# Mutating a nanobody against a PadR-family regulator

The starting design is a 112-residue nanobody that sits against a helical stretch of its target, a PadR N-terminal domain-containing transcription regulator from Bacilli.

Target sequence: MTGKIDSQLLKGVLTGCILQLLTQEELYGYTLSERLADNGFSEISNGTIYPLLLSMEKKGWITGQMRESESGPKRKYYSVTPDGQAELLHFKNQWQLLKQNVNQVMRGAEDE

Starting nanobody: EVQLVESGGGLVQAGGSLRLSCVASGITIGDYIMAWYRQPPGNERDWVATILNTLTLYADSVKGRFTVSRDNAKNTLYLQMNSLEPEDTATYYCWDRKEKIWGQGTLVTVSS

A model of the two together, with the target as the first chain:
């Protein structure tokens, strides 16, 4: 996988990113893929995103509702539940800790 | 019998302040995720603030005006609301992630 982030590294991070995006705007899968690409995740396929959305819905973090779309047939729009909002805060806390620790190790390895 | 009971709501003039309380019974509140939500008349329940340990997160519409805090000795979650605006008129609910329960709500009316 040349120039792509390994899926193993992405797995837990994508869930938090999706939760953040859905707190800002109710989105369906295609527009969610576009929002991820706008933030630099251009290698993420719908084949990755849709199973993840299903998993998050099963966990009760998001809920879907069929709606009329401005430019097409009805789409399943997702919004964040209270449990999903709480999970987002948990993710933000965990991400800050992980980022801080990884950066400290990488700085030491780089020797400045 | 786990219960959350909100209080402190009432009628207040724009620019005023109120402090809401959410007292838990049947469970000891620890350093678990808790949140405040509000439901404006005729609208859906909106996220206001979340607390995890010492970390807090606020909706943009209340940031800088509202402060969430917790007193574990009193088993109570607080919401300090300053610089109230008519758009803050809503029934305010507390929510606990551990038991995934809601309080009954307390009405806040902000007159222009």
């Amino acid at each position: 996988m040349t120039g792509k982030i390994d899926s193993q590294l992405l797995k837990g991070v994508l869930t938090g990113c999706i939760l953040q995006l859905l707190t800002q705007e109710e989105l369906y899968g295609y527009t969610l893929s576009e929002r991820l690409a706008d933030n630099g995740f251009s290698e993420i396929s719908n084949g990755t995103i849709y199973p993840l959305l299903l998993s998050m819905e099963k966990k009760g973090w998001i809920t879907g509702q069929m709606r009329e779309s401005e430019s097409g047939p009805k789409r399943k729009y997702y919004s964040v539940t209270p449990d999903g909002q709480a999970e987002l805060l948990h993710f933000k806390n965990q991400w800050q800790l992980l980022k801080q620790n990884v950066n400290q190790v990488m700085r030491g390895a780089e020797d400045e | 019998e786990v219960q959350l009971v909100e209080s402190g709501g009432g009628l207040v003039q724009a620019g005023g302040s109120l402090r809401l309380s959410c007292v838990a019974s049947g469970i000891t509140i620890g350093d678990y995720i808790m949140a405040w939500y509000r439901q404006p008349p005729g609208n859906e329940r909106d996220w206001v603030a979340t607390i995890l340990n010492t970390l807090t997160l606020y909706a943009d519409s209340v940031k800088g005006r509202f402060t969430v805090s917790r007193d574990n000795a009193k088993n109570t979650l607080y919401l300090q609301m300053n610089s109230l605006e008519p758009e803050d008129t809503a029934t305010y609910y507390c929510w606990d992630r551990k038991e995934k329960i809601w309080g009954q709500g307390t009405l806040v009316t902000v007159s222009s």

Numbering runs sequentially along each chain and follows no antibody scheme. The structures and effects on binding described here are a model's educated guesses, and none has been measured.

At one end of the site, the nanobody's framework residues Tyr37 and Trp102 rest against target Pro82, with Trp47 against Gln85. In CDR3, Trp95 covers target Pro82, Asp83 and Ala86. Arg97 forms salt bridges with Asp83 and Glu87 and lies along Ala86, while Lys100 also pairs with Asp83. Ile33 of CDR1 meets Ala86 too. Farther along the helix, CDR2 residues Thr50, Leu52 and Leu57 surround target Leu89, and Leu55 reaches Asn93.

Each variant carries one nanobody mutation and is compared with the reference, meaning the best design up to that point.

## L57I

With L57I introduced, the predicted verdict for binding is no change. Leu57 lies against target Leu89, and isoleucine keeps that contact while also reaching Lys92. The two isomers offer similar hydrophobic bulk, which may be why the difference in branching matters little. Leucine stays.

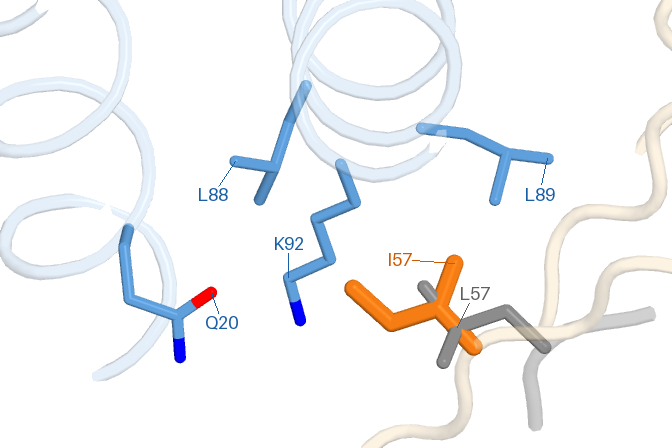
L57I near target Gln20, Leu88, Leu89 and Lys92, with the old side chain in gray, the new one in orange and target residues in blue. The close-ups each come from a single predicted structure, whose polar contacts are dashed; the text goes by what most predictions agree on, which may be fewer bonds.

## T50V

The nanobody bearing T50V is predicted to stick to the target less well than the reference. Thr50 touches target Leu89, but with valine the model cannot settle on a reliable placement, so there are no new contacts to compare. Valine has nearly threonine's shape with a methyl in place of the hydroxyl, suggesting that the polar group matters even beside a leucine.

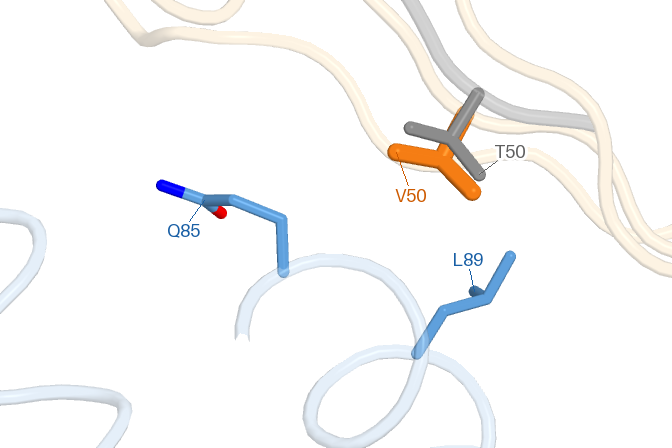
T50V beside target Gln85 and Leu89.

## I51L

The I51L mutant should bind about as the reference does. Either side chain only grazes target Leu89, so a conservative swap probably has little to act on. Nearby, the nanobody's Leu57 trades target Leu89 for Leu88, with no evident net benefit. Ile51 is retained.

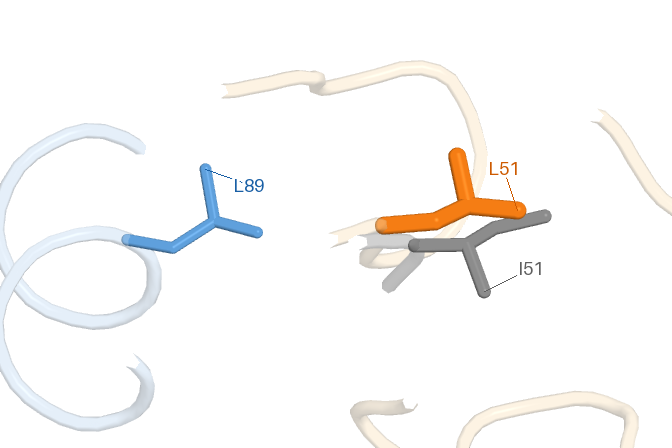
I51L shown with target Leu89.

## L52F

The L52F change is predicted to hurt binding. Leu52 is part of the hydrophobic cluster around target Leu89, and the phenylalanine variant yields no trustworthy binding geometry. A larger, rigid ring may fit poorly where leucine sits, though that is only a guess without a dependable structure.

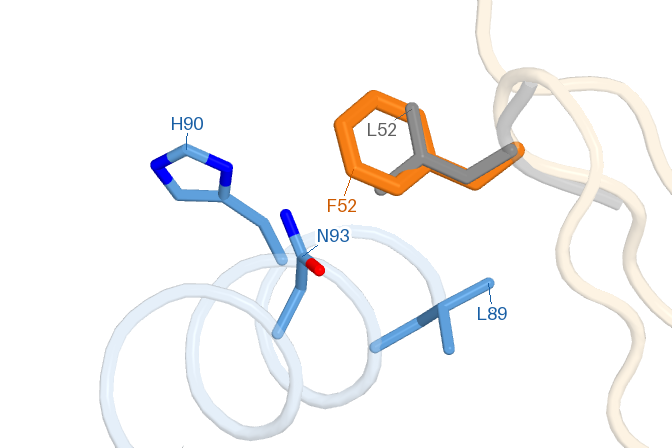
L52F, overlaid on the earlier design's pose, with target Leu89, His90 and Asn93.

## R97V

If R97V is introduced, the model expects weaker binding. Arg97 bridges to target Asp83 and Glu87 and runs along Ala86, whereas the valine variant cannot be placed with confidence. Valine is short and uncharged, so a likely cause is that it leaves those acidic side chains without arginine's positive charge.

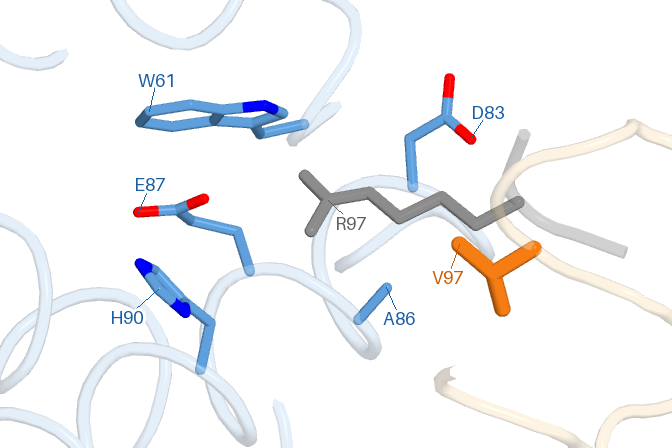
R97V among target Trp61, Asp83, Ala86, Glu87 and His90.

## Y32R

The nanobody carrying Y32R is predicted to hold the target better than the reference. Neither tyrosine nor arginine at this CDR1 position touches the target consistently, although the nanobody's Leu57 picks up target Leu88. The contacts do not really explain the gain. A shift in the loop, or longer-range attraction to the acidic part of the site, is possible. Y32R becomes part of the reference.

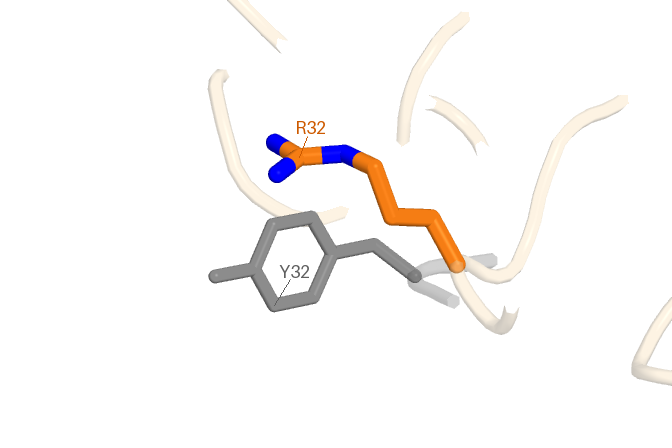
Y32R, with no target residue near enough to draw.

## L57M

The L57M mutant should bind more tightly than the reference. In the Y32R background, Leu57 touches target Leu88, Leu89 and Lys92, and methionine has the same partners. Any advantage presumably lies in the quality of the fit: an unbranched, flexible chain may settle between the leucines and the hydrocarbon stem of Lys92 more easily than leucine or isoleucine can. L57M is carried forward with Y32R.

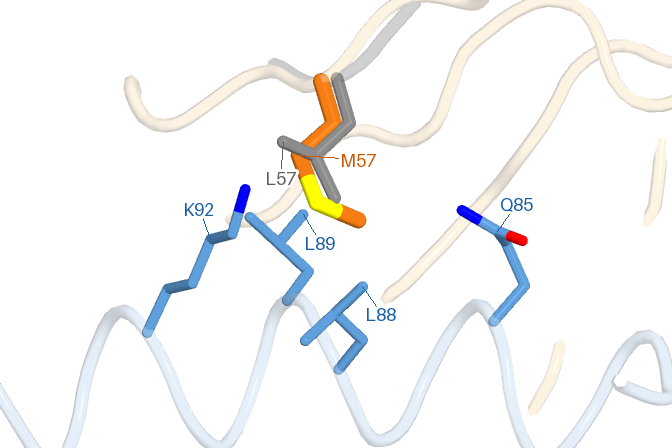
L57M with target Gln85, Leu88, Leu89 and Lys92.

## R97H

The R97H change hurts predicted binding badly. Histidine hydrogen-bonds to target Asp83 and touches Ala86, but the salt bridges disappear and Glu87 is out of reach. The nanobody's Lys100 moves against Asp83, while Trp95 loses that residue and Leu52 loses Asn93. A shorter, mostly neutral side chain appears to be a poor partner for this acidic patch.

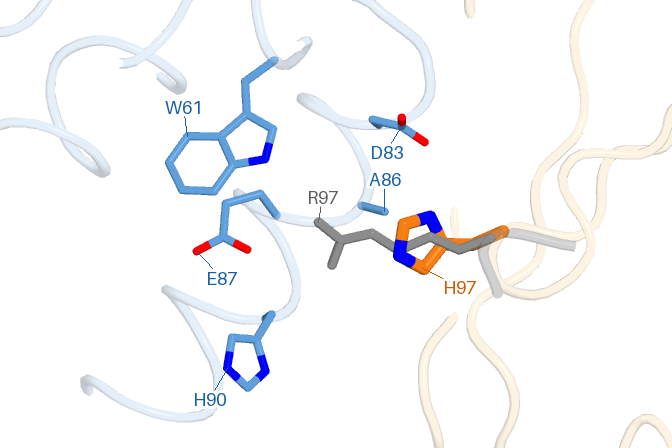
R97H alongside target Trp61, Asp83, Ala86, Glu87 and His90.

## I51V

With I51V in place, the computed verdict for binding is essentially no change. Valine brushes target Leu89 just as lightly as isoleucine does. Together with I51L, this suggests that the position is peripheral and accepts similar aliphatic residues. The reference keeps Ile51.

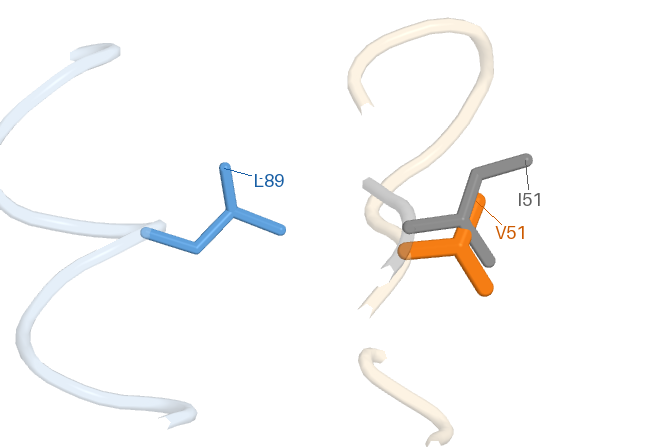
I51V next to target Leu89.

## T50S

The nanobody bearing T50S is expected to stick better than the reference. Thr50 rests against target Leu89, whereas serine only skims Gln85 and Leu89. Other nanobody residues gain, however: Ile33 reaches target His90, and Leu55 adds Leu89 and Lys92.

Dropping a methyl may let the surrounding side chains close in on the helix. Serine also keeps the hydroxyl that valine lacked. T50S joins Y32R and L57M in the reference.

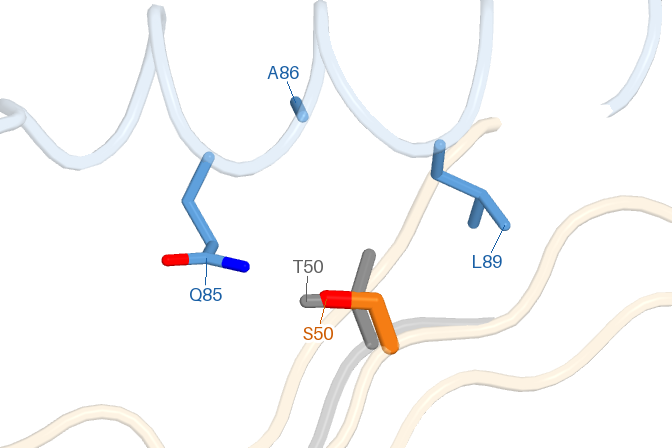
T50S near target Gln85, Ala86 and Leu89.

## T56S

The T56S mutant should bind much like the reference. Chemically this is the same swap as T50S, but neither threonine nor serine at position 56 makes lasting contact with the target. Removing the methyl here probably does nothing for the fit, and Thr56 remains.

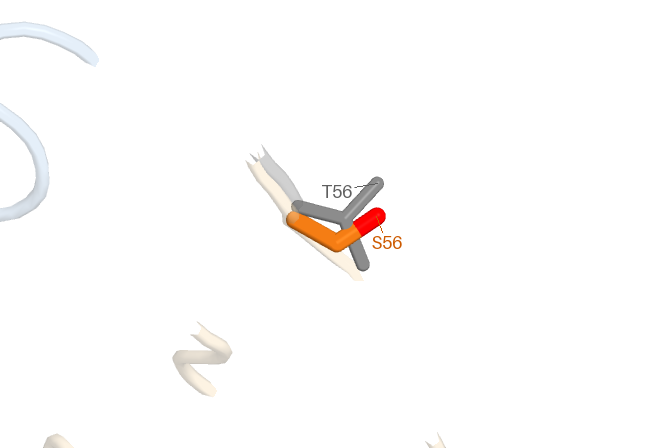
T56S, with no target residue close enough to appear.

## R97F

The R97F change is predicted to hurt binding severely. Phenylalanine lies against target Pro82 and Ala86 but has no charge to offer Asp83 or Glu87. The losses extend across the nanobody: Trp95 parts from target Pro82, Leu55 from Leu89 and Met57 from Lys92. The ring seems to unsettle the interface as well as removing the salt bridges.

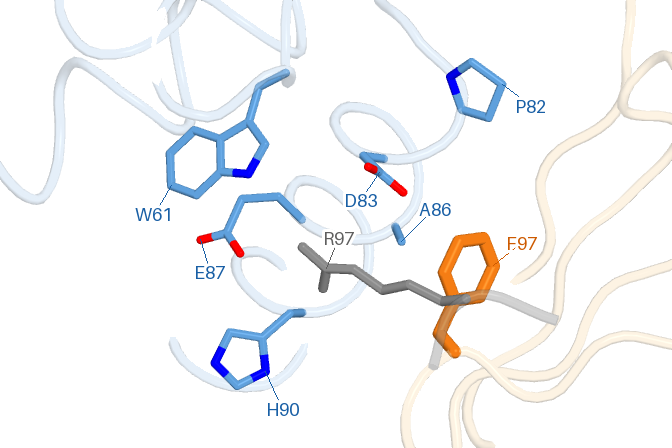
R97F with target Trp61, Pro82, Asp83, Ala86, Glu87 and His90.

## R97N

If R97N is introduced, the predicted result is impaired binding. Of arginine's target partners, asparagine keeps only Ala86, and the nanobody's Trp95 comes away from Asp83 and Ala86. Polarity alone appears insufficient, since this short amide has neither the reach nor the charge to pair with the carboxylates as arginine does.

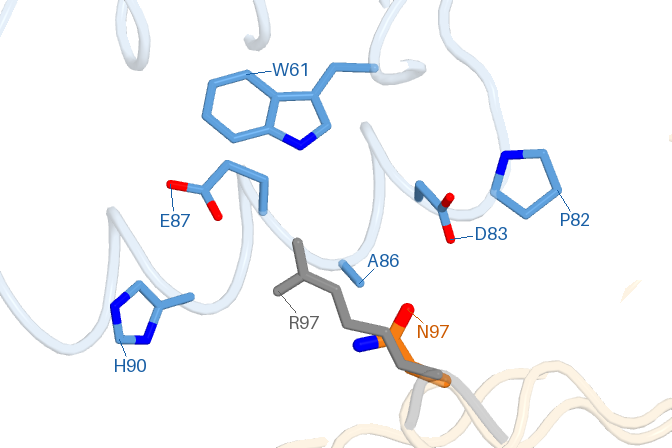
R97N amid target Trp61, Pro82, Asp83, Ala86, Glu87 and His90.

## R97Y

The nanobody with R97Y is modelled as sticking less well than the reference. Tyrosine touches target Asp83, Ala86 and Glu87 and hydrogen-bonds to Glu87, though the nanobody's Trp95 loses Asp83. The hydroxyl may explain why the setback is smaller than with phenylalanine. Even so, reaching the same residues as arginine does not seem to make up for the missing charge.

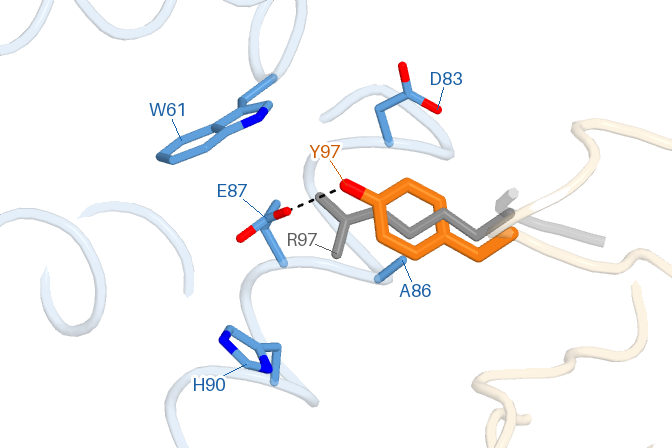
R97Y facing target Trp61, Asp83, Ala86, Glu87 and His90.

## R97P

The R97P mutant should bind far more weakly than the reference. Proline touches only target Ala86, leaving no salt bridge at this position. The nanobody's Ile33 gains target Leu89, but Trp95 loses Ala86. Proline also restricts the backbone and lacks an amide hydrogen, so distortion of CDR3 may add to the cost.

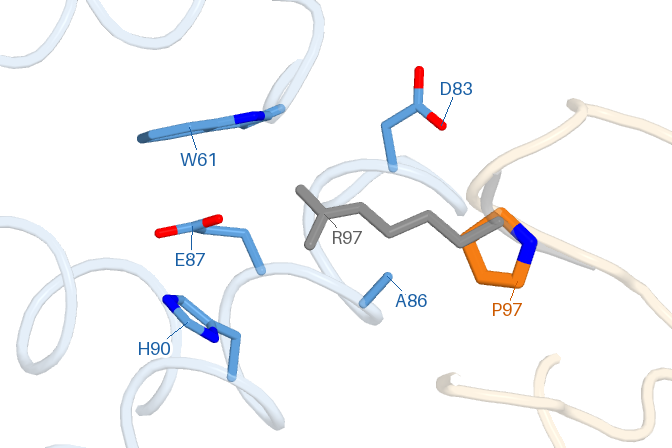
R97P with target Trp61, Asp83, Ala86, Glu87 and His90.

## R97H in the Ser50 background

The R97H change, now made with Ser50 present, hurts predicted binding again, though less sharply. As before, histidine hydrogen-bonds to target Asp83 and touches Ala86, while the nanobody's Trp95 loses Asp83. Leu52 does not lose Asn93 this time, which might account for the milder penalty. In neither background does the hydrogen bond appear to replace the salt bridges.

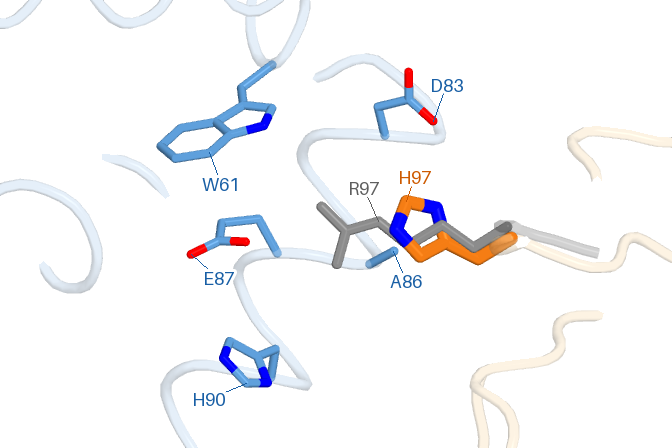
R97H in the Ser50 background, with target Trp61, Asp83, Ala86, Glu87 and His90.

## R97K

With R97K introduced, the model's verdict is weaker binding. Lysine keeps the positive charge, yet it touches only target Ala86 and bridges to neither Asp83 nor Glu87. The nanobody's Trp95 loses Asp83 as well. Geometry therefore seems to matter along with charge: arginine's longer reach and broad guanidinium group can span the two carboxylates in a way that lysine's amine apparently cannot.

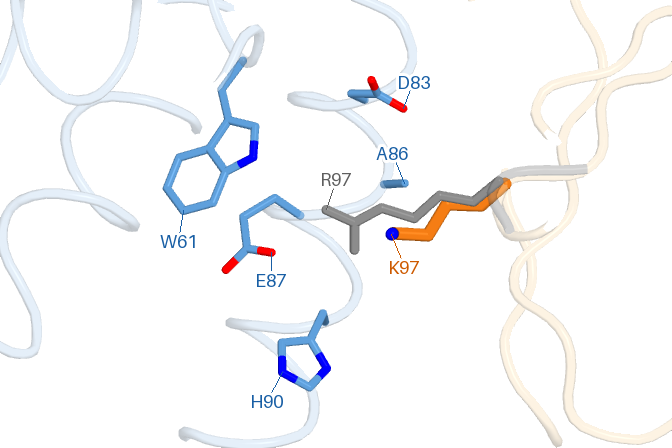
R97K beside target Trp61, Asp83, Ala86, Glu87 and His90.

## S50P

The nanobody bearing S50P is predicted to stick far less well than the reference. Serine lightly touches target Gln85 and Leu89, while proline grazes only Leu89, and the nanobody's Lys100 loses its salt bridge to target Asp83. Like valine, proline lacks the hydroxyl. It may also disturb the strand leading into CDR2, which could explain an effect at the other end of the site.

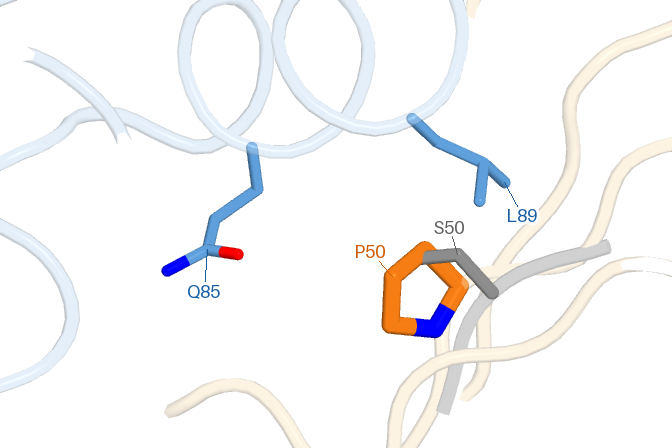
S50P shown with target Gln85 and Leu89.

## The resulting design and what the target wants

The best design overall carries Y32R, T50S and L57M. Its predicted binding is far better than that of the starting nanobody, although the modelled interface is only moderately confident.

Final nanobody: EVQLVESGGGLVQAGGSLRLSCVASGITIGDRIMAWYRQPPGNERDWVASILNTLTMYADSVKGRFTVSRDNAKNTLYLQMNSLEPEDTATYYCWDRKEKIWGQGTLVTVSS

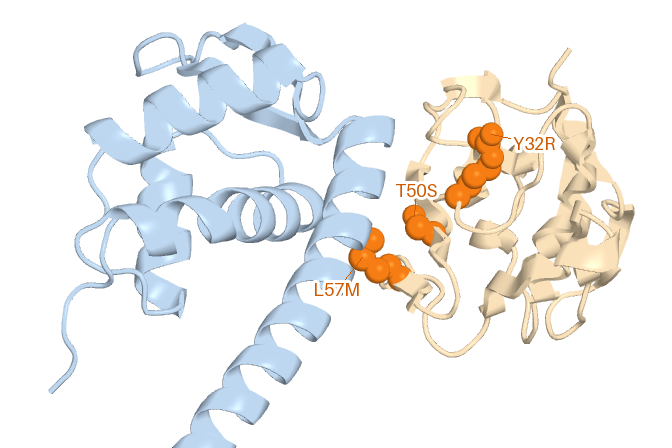
The whole final complex, with the target in pale blue, the nanobody in pale orange and side chains that differ from the start as orange spheres.

At the acidic end of the site, the predictions favor arginine at nanobody position 97, bridging target Asp83 and Glu87, with Lys100 also paired to Asp83. Every replacement tried for Arg97 lowers predicted binding, including lysine. Aromatic Tyr37, Trp47, Trp95 and Trp102 cover the target around Pro82, Gln85 and Ala86, and Ile33 meets Ala86 and His90. These five residues and Lys100 are never mutated, so the case for them rests on contacts alone.

Around target Leu88, Leu89, Lys92 and Asn93, the predictions favor nonaromatic hydrophobic side chains: Leu52, the untested Leu55 and a flexible methionine at 57. Position 50 does best with a small, hydroxyl-bearing serine. Arginine is preferred to tyrosine at 32 for reasons that remain unclear, while positions 51 and 56 tolerate the conservative swaps tried. The changes the predictions advise against are replacing Arg97, putting phenylalanine at 52, and putting valine or proline at 50.